Designing a minibinder against a nuclear transport factor 2 family protein

How can a small protein cover oily side chains when charged ones lie right beside them? That is the problem at this site on a nuclear transport factor 2 family protein, where a helix and a neighboring strand mix hydrocarbon, acidic and basic groups. Burying hydrocarbon tends to help binding, while taking water away from a charge is costly unless a partner replaces it. All structures and binding changes here are computed from models of the interface, with nothing measured.

Target sequence: MPDPAIEAIAAFHRWNDAFNSRDVETQIAHLHFPHLRLAENQFRVWETGDDFRAGEDNLTDRLNAEGWHHTDSLKVDVVQAGDDKVHLAIRQSRRRADGVEYKPFNTLWIFTKIDGRWGVQFRSSFLASSASRVRPQPLPEAPEASI

Starting binder, 75 residues: MSKLEQLADGPPSVDPTGKRTVAAFRKGPGTPTRYVALIDRSGDEPIVTVIDLETDEVRQMTLAEADALIEELKR

Predicted starting complex, target first:
């Protein structure tokens, strides 16, 4: 069976491709619940796939309002890996339709293997900060945006 | 850097030992990721583990075989 690190990275790419196509059911299929996100030092918790689904139309509208077209992953590093848990450090980049980067950000993703399936349990995000030290293009960040 | 690593979509990740590299591959911009590959250089010859994200198939192969697979994808 494959190394946990490659399985988690594969699951990340499946989730990210689904995020970019706004395919909410595929996103949910690659999450574990409760799913937690820490951003701006505040937790957000989705207890179920229905909780996650309920917010996704609104998120699509907010992403479009800020000029988002897709999110690239510029670097995916395995920080720690065990048999059923992997920590990925990911440099991400929100892009416009012409490919221009407007919002680079760093994230930490924790994948867990539960009942034979790898899924995202936790995300920590520097989105809405300049921690990546890449100067974004001037475009106001949409309120309450999330990954 | 191997040819496989040069064909990656985005910089490959390298673990702290420098012996294991993970890279992702898609047919072209805006398409879904097709393959994720782990290149393991810890032994005498590189061994590549490839996950096909379209089929969920997992294969082990040589670096030359992986190069050919990715060249065919991007053709």
């Amino acid at each position: 069976m494959p190394d946990p690190a490659i399985e988690a990275i594969a699951a990340f790419h499946r989730w990210n491709d689904a995020f970019n196509s706004r395919d909410v059911e595929t996103q949910i299929a690659h999450l574990h619940f409760p799913h937690l996100r820490l951003a701006e030092n505040q937790f957000r918790v989705w207890e179920t796939g229905d909780d996650f689904r309920a917010g996704e139309d609104n998120l699509t509208d907010r992403l479009n309002a800020e000029g988002w077209h897709h999110t690239d992953s510029l670097k995916v590093d395995v920080v720690q890996a065990g048999d059923d848990k992997v920590h990925l450090a990911i440099r991400q980049s929100r892009r416009r339709a012409d490919g221009v980067e407007y919002k680079p950000f760093n994230t930490l993703w924790i994948f867990t293997k539960i009942d034979g399936r790898w899924g995202v349990q936790f995300r920590s995000s520097f989105l809405a900060s300049s921690a990546s030290r890449v100067r974004p293009q001037p475009l106001p960040e949409a309120p309450e945006a999330s990954i | 850097m191997s040819k496989l690593e040069q064909l990656a979509d985005g910089p490959p990740s390298v673990d702290p030992t420098g012996k294991r590299t993970v890279a992702a591959f898609r047919k072209g911009p805006g398409t879904p990721t097709r393959y994720v590959a782990l290149i393991d250089r810890s032994g005498d010859e590189p061994i590549v583990t490839v996950i096909d994200l379209e089929t969920d198939e997992v294969r082990q192969m040589t670096l030359a075989e992986a190069d050919a697979l990715i060249e065919e994808l991007k053709r």

At the outset, the binder's Val22, Ala24, Val36, Leu38 and Ile51 lie against the target helix, covering Ile6, Ile9, Ala10 and His13. Binder Arg20, Arg26 and Asp56 form salt bridges with target Asp3, Asp17 and Arg14, respectively, and a binder loop carrying Pro11 and Ser13 meets the target strand. Every mutation is in the binder. Each mutant is made from and compared with the working design, the best one so far, which begins as the starting binder.

What happens with A37V and T49I, in the binder's second and third strands?

Prediction: The pair is computed to be about neutral, and the working design stays as it is. Position 37 only grazes target Ile6 as either alanine or valine. Ile49 rests against Ile6 more fully than threonine does, and binder Ser13 gains a hydrogen bond to the backbone of target Val78, but these additions bring no clear benefit.

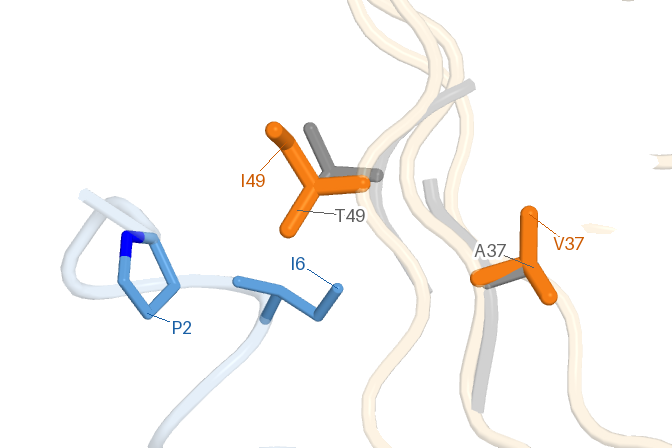
T49I and A37V near target Pro2 and Ile6, with old side chains gray, new ones orange and target residues blue, as in all the close-ups. Each close-up shows one of several predicted models, with close polar atoms joined by dashes; the description keeps to bonds found in a majority of the models.

How does the binder fare with R20Y in its first strand and D52E in its third?

Prediction: This mutant is computed to be strongly unfavorable. Tyrosine cannot supply the charge that binder Arg20 offers target Asp3, while glutamate lengthens an acid that only brushes target Arg14. The model finds no reliable bound arrangement, so the new contacts are unknown and neither mutation can be singled out.

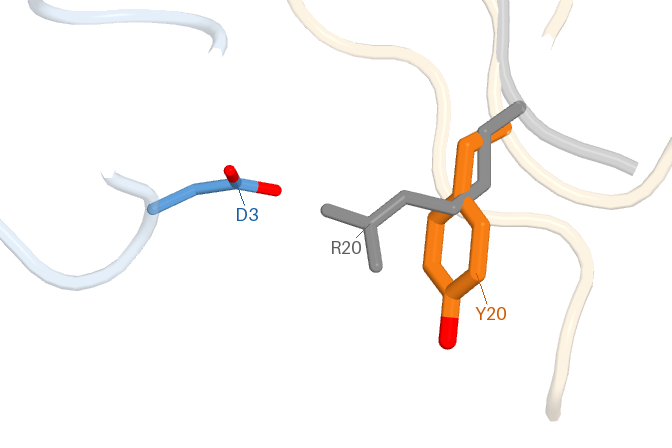
R20Y beside target Asp3.

What about R20Q with A24L, both in the first strand?

Prediction: Again the computed change is very unfavorable, with no dependable placement of the binder. Glutamine is polar but cannot form a salt bridge with target Asp3. Leucine may also need more room than is available where binder Ala24 meets target His13.

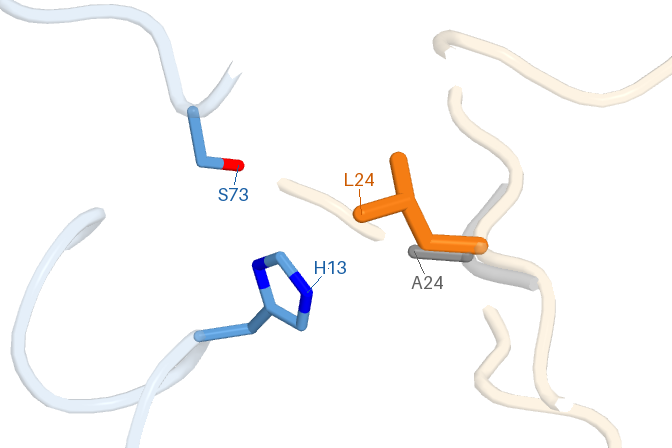
A24L with target His13 and Ser73.

Suppose R20Y is paired with I51H, in the third strand. What follows?

Prediction: The combination is computed to be highly unfavorable, and how it would dock is uncertain. Besides removing the charge opposite target Asp3, it puts a polar ring where binder Ile51 covers the oily target Ile6. All three mutants lacking Arg20 have fared poorly, although each carries a second mutation.

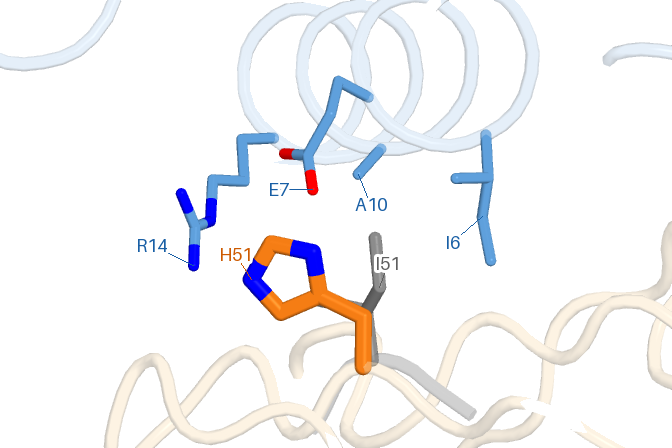
I51H among target Ile6, Glu7, Ala10 and Arg14.

What does S13Y do in the loop facing the target strand?

Prediction: It is computed to be favorable and becomes the working design. Binder Ser13 hydrogen-bonds to the backbone of target Val76, whereas Tyr13 lies against target Asp77 and Val78. The broad ring probably pays its way by covering more of the strand. Elsewhere, binder Pro32 settles against target Asp17 and binder Arg26 loses its salt bridge to that residue, so the bridge is not indispensable.

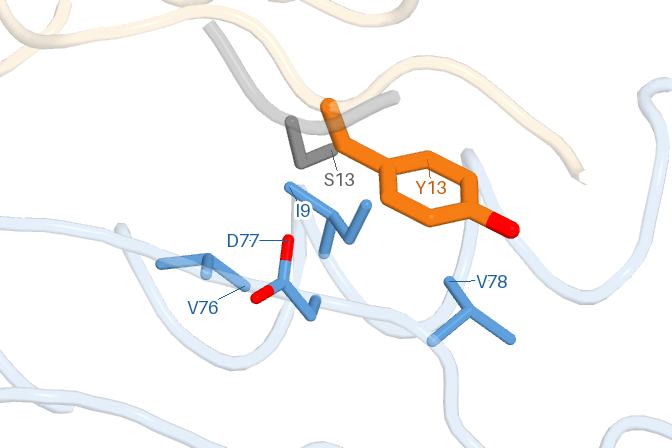
S13Y with target Ile9, Val76, Asp77 and Val78.

What is the effect of Y13D together with I51H?

Prediction: A large unfavorable change is computed, and no trustworthy complex emerges. Aspartate removes the binder's ring and could bring a negative charge close to target Asp77. Histidine replaces an isoleucine that here contacts target Pro2 and Ile6. Either could be responsible.

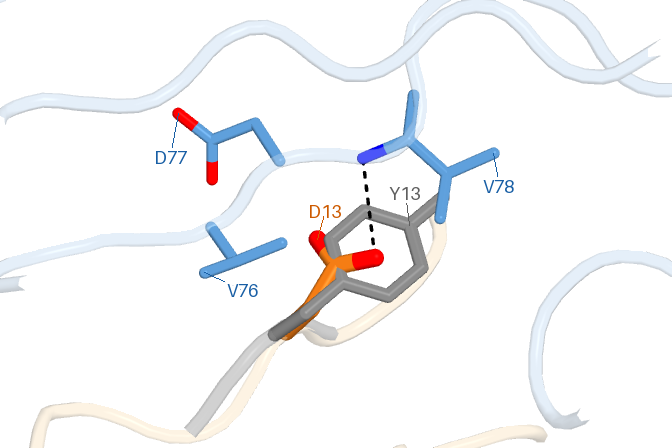
Y13D beside target Val76, Asp77 and Val78.

How do the neighboring loop mutations P12E and Y13N compare?

Prediction: They are computed to be unfavorable. Binder Glu12 reaches target Val76, where proline has no lasting contact, and the bridge from binder Arg26 to target Asp17 returns. Asn13, however, only skims target Val78. The lost tyrosine surface plausibly outweighs the gains, though glutamate may contribute its own cost.

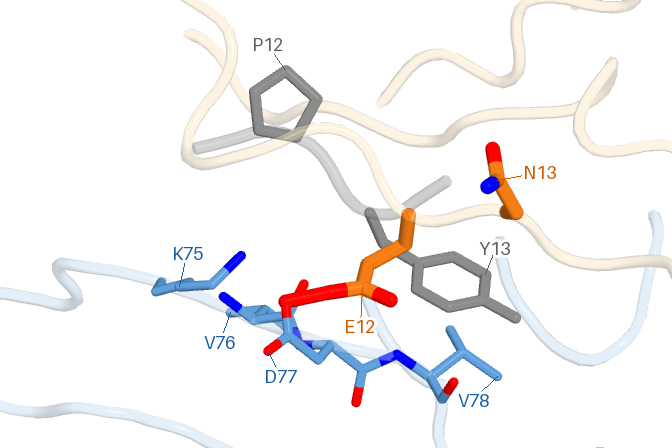
Y13N and P12E with target Lys75, Val76, Asp77 and Val78, the earlier binder overlaid on the mutant's pose.

What comes of P11Q and T33V, in two different loops?

Prediction: The computed effect is favorable, and this mutant takes over as the working design. Binder Pro11 has by now only a light touch on target Leu74. Gln11 makes a backbone-to-backbone hydrogen bond with Leu74 and leans on target Lys75, perhaps because it is free of proline's ring constraint. Binder Val33 gives up threonine's side-chain hydrogen bond to target Asp17 but keeps the backbone bond and the contact with target His13. Binder Arg26 also pairs with Asp17 again. The two mutations share the credit, as neither is tested alone.

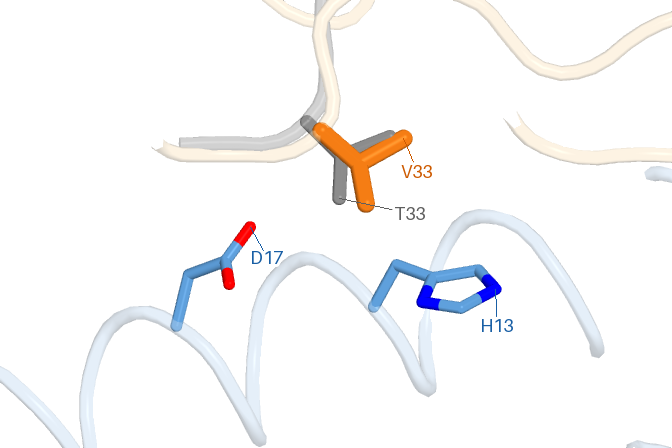
T33V beside target His13 and Asp17.

How does the interface respond to the loop mutations V33Y and L53V?

Prediction: They are computed to be strongly unfavorable. Binder Tyr33 keeps valine's contacts with target His13 and Asp17, and binder Val53 still lies against target Arg14, adding a backbone hydrogen bond. Binder Arg26 switches from target Asp17 to Asp72, and the binder strands gain contacts with target Ile9 and Ala10. The larger ring may disturb its surroundings, but the contacts alone do not explain so large a loss.

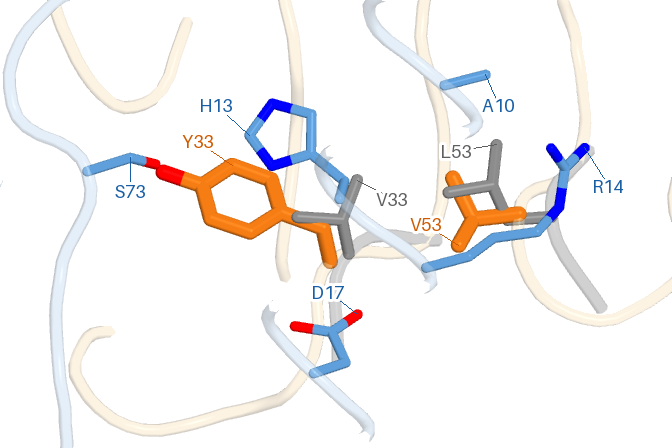
V33Y and L53V with target Ala10, His13, Arg14, Asp17 and Ser73.

What if R20T is combined with D52R?

Prediction: The result is computed to be very unfavorable, and the binder shifts on the target. Binder Thr20 loses the link to target Asp3, and Arg52 finds no stable partner. Binder Arg26 parts from target Asp17, and binder Val58 from target Pro2. Removing a positive charge near an acid and adding one near target Arg14 could both encourage the movement.

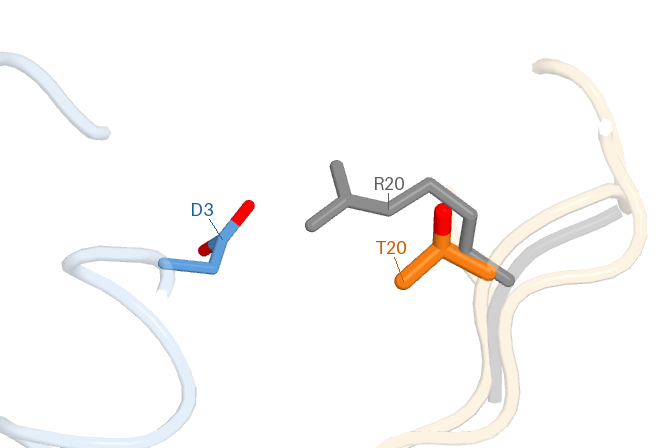
R20T beside target Asp3.

What do R20K and T21V do to the first strand?

Prediction: This pair is computed to be favorable and is carried forward into the working design. Binder Lys20 only grazes target Asp3, without arginine's salt bridge, and position 21 has no persistent target contact as threonine or valine. The contacts therefore do not account for the gain. Lysine's charge may still attract Asp3 at a distance, and valine may steady the binder's strand, but both ideas are inferences.

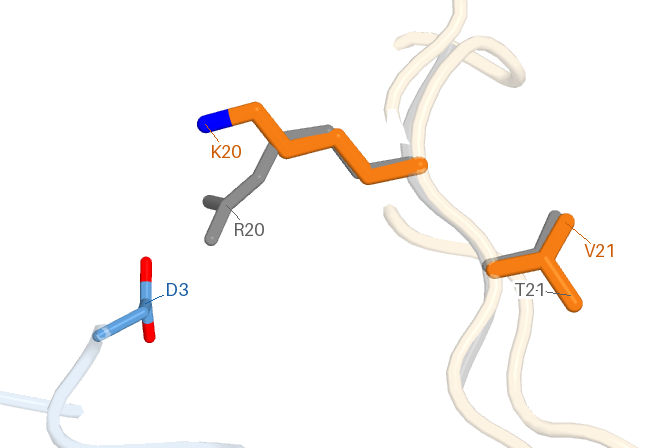
R20K and T21V with target Asp3.

What happens when Q11P accompanies A24D?

Prediction: Binding is computed to change very unfavorably. Restoring binder Pro11 removes the backbone bond to target Leu74 and the contact with Lys75. Binder Asp24 adds a hydrogen bond to target His13, but it puts a charge where a methyl group sits against the helix, which may be costly. Target Asp17 also loses its bonds to binder Arg26 and Val33.

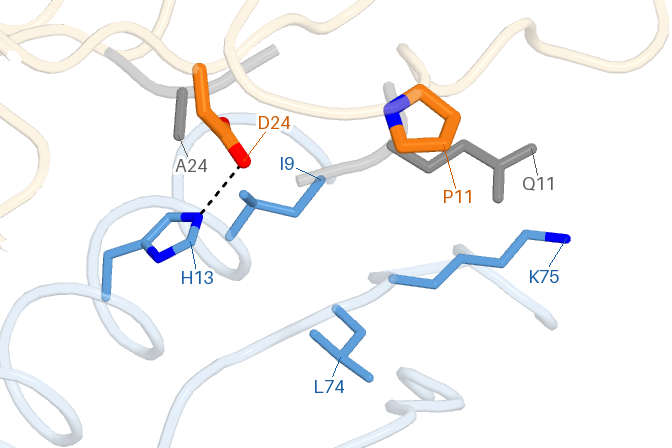
Q11P and A24D with target Ile9, His13, Leu74 and Lys75.

How do two aromatic substitutions, D9F and A37Y, fare?

Prediction: Together they are computed to be unfavorable. In the loop, binder Asp9 only brushes target Ser73, while Phe9 reaches target His13 and Asp72. Binder Tyr37 makes as little contact with target Ile6 as alanine does. Binder Arg26 moves from target Asp17 to Asp72, and binder Ile51 trades target Glu7 for Ala10. The extra ring contact may come at the expense of the existing fit.

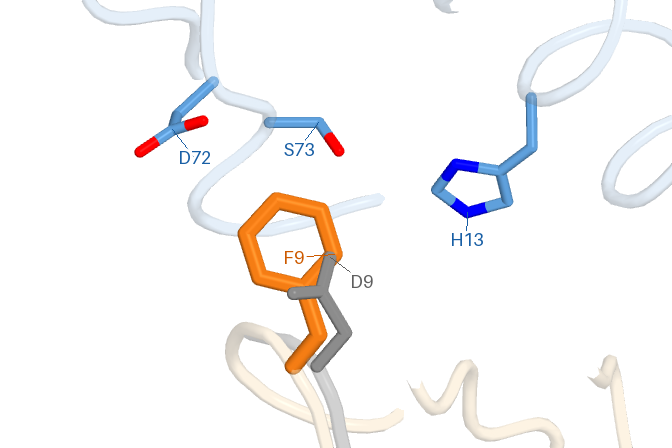
D9F with target His13, Asp72 and Ser73.

What is the outcome of Q11I with K20Y?

Prediction: The model computes a strongly unfavorable change and cannot place the binder with confidence. Isoleucine brings a branched side chain to the loop position that bonds with target Leu74, and tyrosine removes the positive charge near target Asp3. Every mutant with Tyr20 has behaved this way, which casts suspicion on it without clearing Ile11.

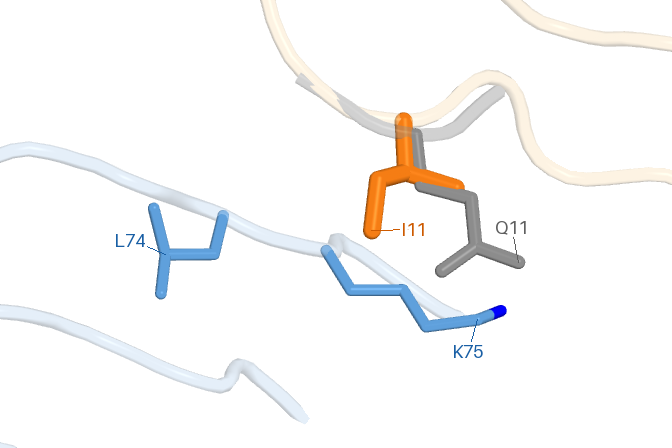
Q11I with target Leu74 and Lys75, the mutant overlaid on the working design's pose.

What follows from R26H in a loop and L38P in the second strand?

Prediction: These are computed to be highly unfavorable, leaving the bound geometry unresolved. Histidine is shorter than arginine and mostly uncharged, making it a poor salt-bridge partner for target Asp17. Binder Leu38 has only slight contact with target Asp3 and Ile6 at this stage, but proline lacks the backbone NH used in strand pairing and could damage the binder's fold.

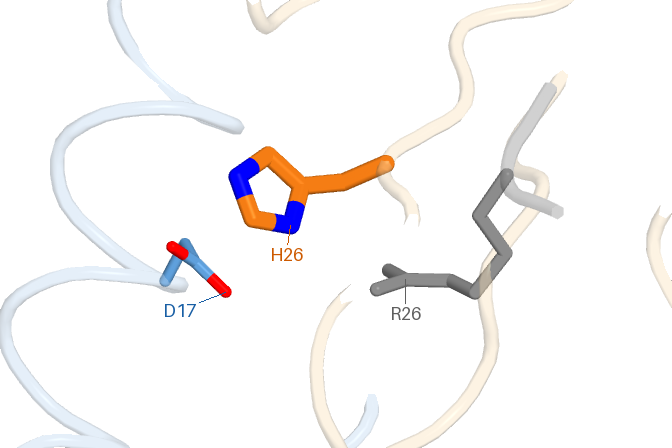
R26H beside target Asp17.

What does V33W do on its own?

Prediction: It is computed to be very unfavorable. Binder Trp33 keeps the contact with target His13 and the backbone bond to Asp17, and spreads onto the surfaces of Asp17 and Leu74. Binder Lys20 even gains a salt bridge to target Asp3. However, binder Pro32 and Arg26 both leave Asp17, with Arg26 turning to target Asp72 as it does in the Tyr33 mutant. A large ring here seems to displace its neighbors.

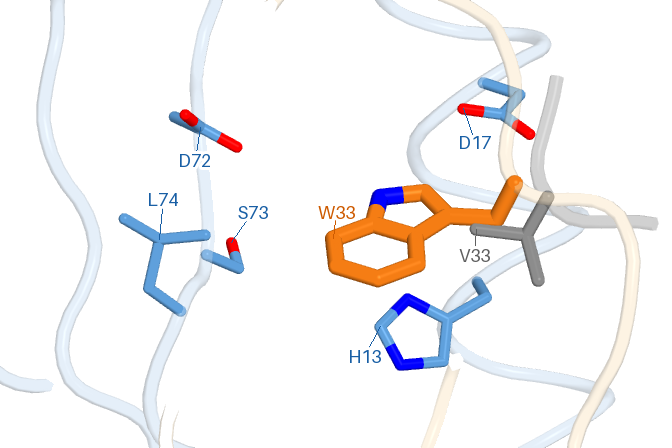
V33W with target His13, Asp17, Asp72, Ser73 and Leu74.

And what about L53R alone?

Prediction: The computed effect is strongly unfavorable. In the working design, binder Leu53 covers target Ala10 and Arg14 and makes a backbone hydrogen bond to Arg14. Arg53 still touches Arg14 and gains a salt bridge with target Asp17, but it loses the Ala10 contact and the backbone bond. It also sets its positive charge close to that of Arg14, and repulsion together with the lost fit probably outweighs the new bridge.

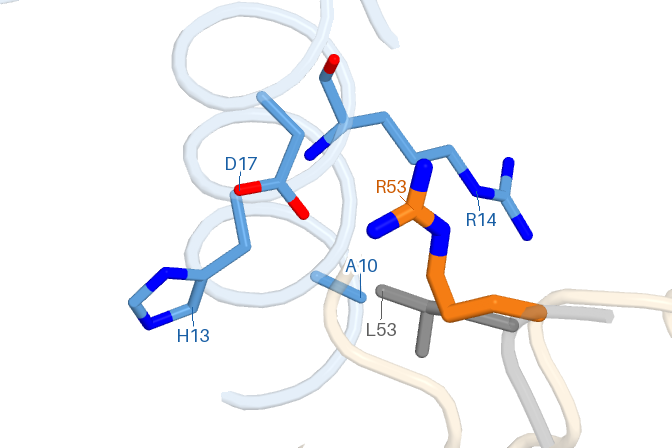
L53R with target Ala10, His13, Arg14 and Asp17.

How does Y13R suit the target strand?

Prediction: This single mutation is computed to be highly unfavorable. Binder Tyr13 lies on target Asp77 and Val78 and, in the working design, hydrogen-bonds to the Val78 backbone. Arg13 stretches along target Val76, Asp77 and Val78, but loses that bond and forms no salt bridge with Asp77. A flexible, charged chain appears to be a poor substitute for the rigid ring and its hydroxyl.

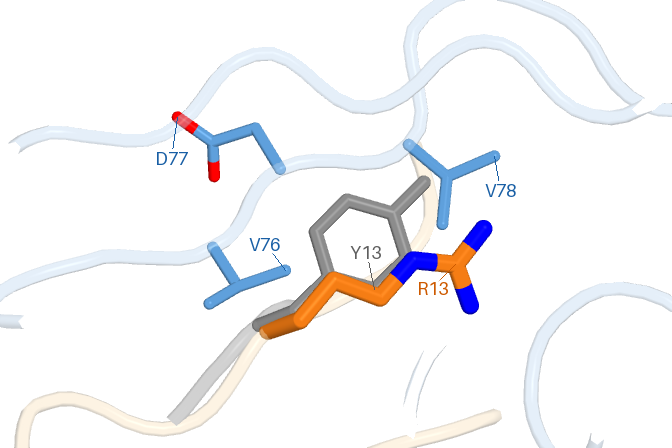
Y13R beside target Val76, Asp77 and Val78.

What results from V22L in the first strand with R26Q in the following loop?

Prediction: A large unfavorable change is computed. Binder Leu22 touches target Ile6 as well as Ile9, whereas valine touches only Ile9. Binder Gln26 has no lasting contact, so the bridge to target Asp17 disappears, and binder Ile51 moves from target Glu7 to Ala10. Crowding by leucine, the missing charge or both could be the cause.

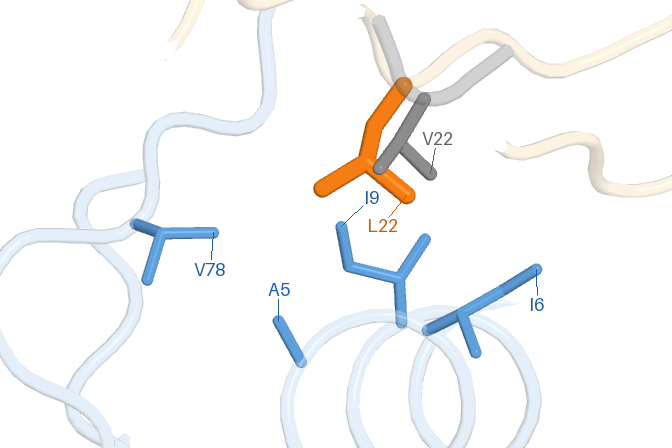
V22L with target Ala5, Ile6, Ile9 and Val78.

The best design overall is the working design carrying P11Q, S13Y, R20K, T21V and T33V. Its predicted binding is far better than that of the starting binder, and its interface is modelled with confidence.

Final binder: MSKLEQLADGQPYVDPTGKKVVAAFRKGPGTPVRYVALIDRSGDEPIVTVIDLETDEVRQMTLAEADALIEELKR

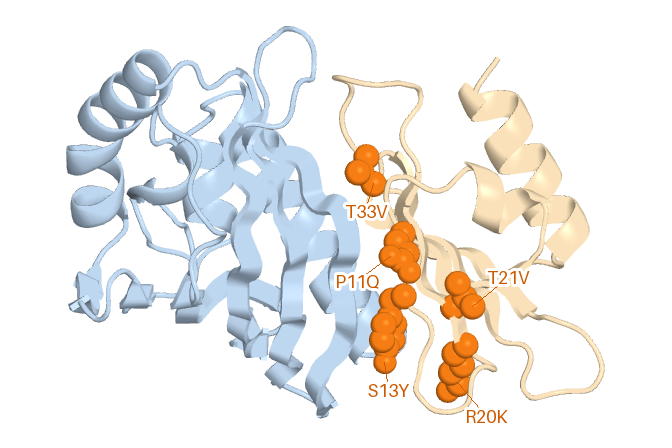
The whole final complex, with the target pale blue, the binder pale orange and side chains that differ from the start shown as orange spheres.

For this target, the predictions favor compact, nonpolar side chains along the helix: binder Val22 on target Ile9, Ala24 and Val33 on His13, Val36 and Ile51 on Ile6, and Leu53 across Ala10 and Arg14, with Val58 on Pro2 just before the helix. Along the target strand, they favor binder Tyr13 over Asp77 and Val78, and Gln11 bonding through its backbone to Leu74. Around this core, the best design keeps complementary charges, with binder Arg26 at target Asp17, Asp56 at Arg14 and Lys20 loosely near Asp3.

The clearest things to avoid, each predicted from a single mutation, are tryptophan at binder position 33 and arginine at 13 or 53. Paired mutations also argue, less firmly, against a neutral residue at 20 or 26, a larger one at 24, histidine at 51 and proline at 38. Added contacts often accompany weaker predicted binding here, so a new side chain is best judged by what it displaces as well as by what it touches.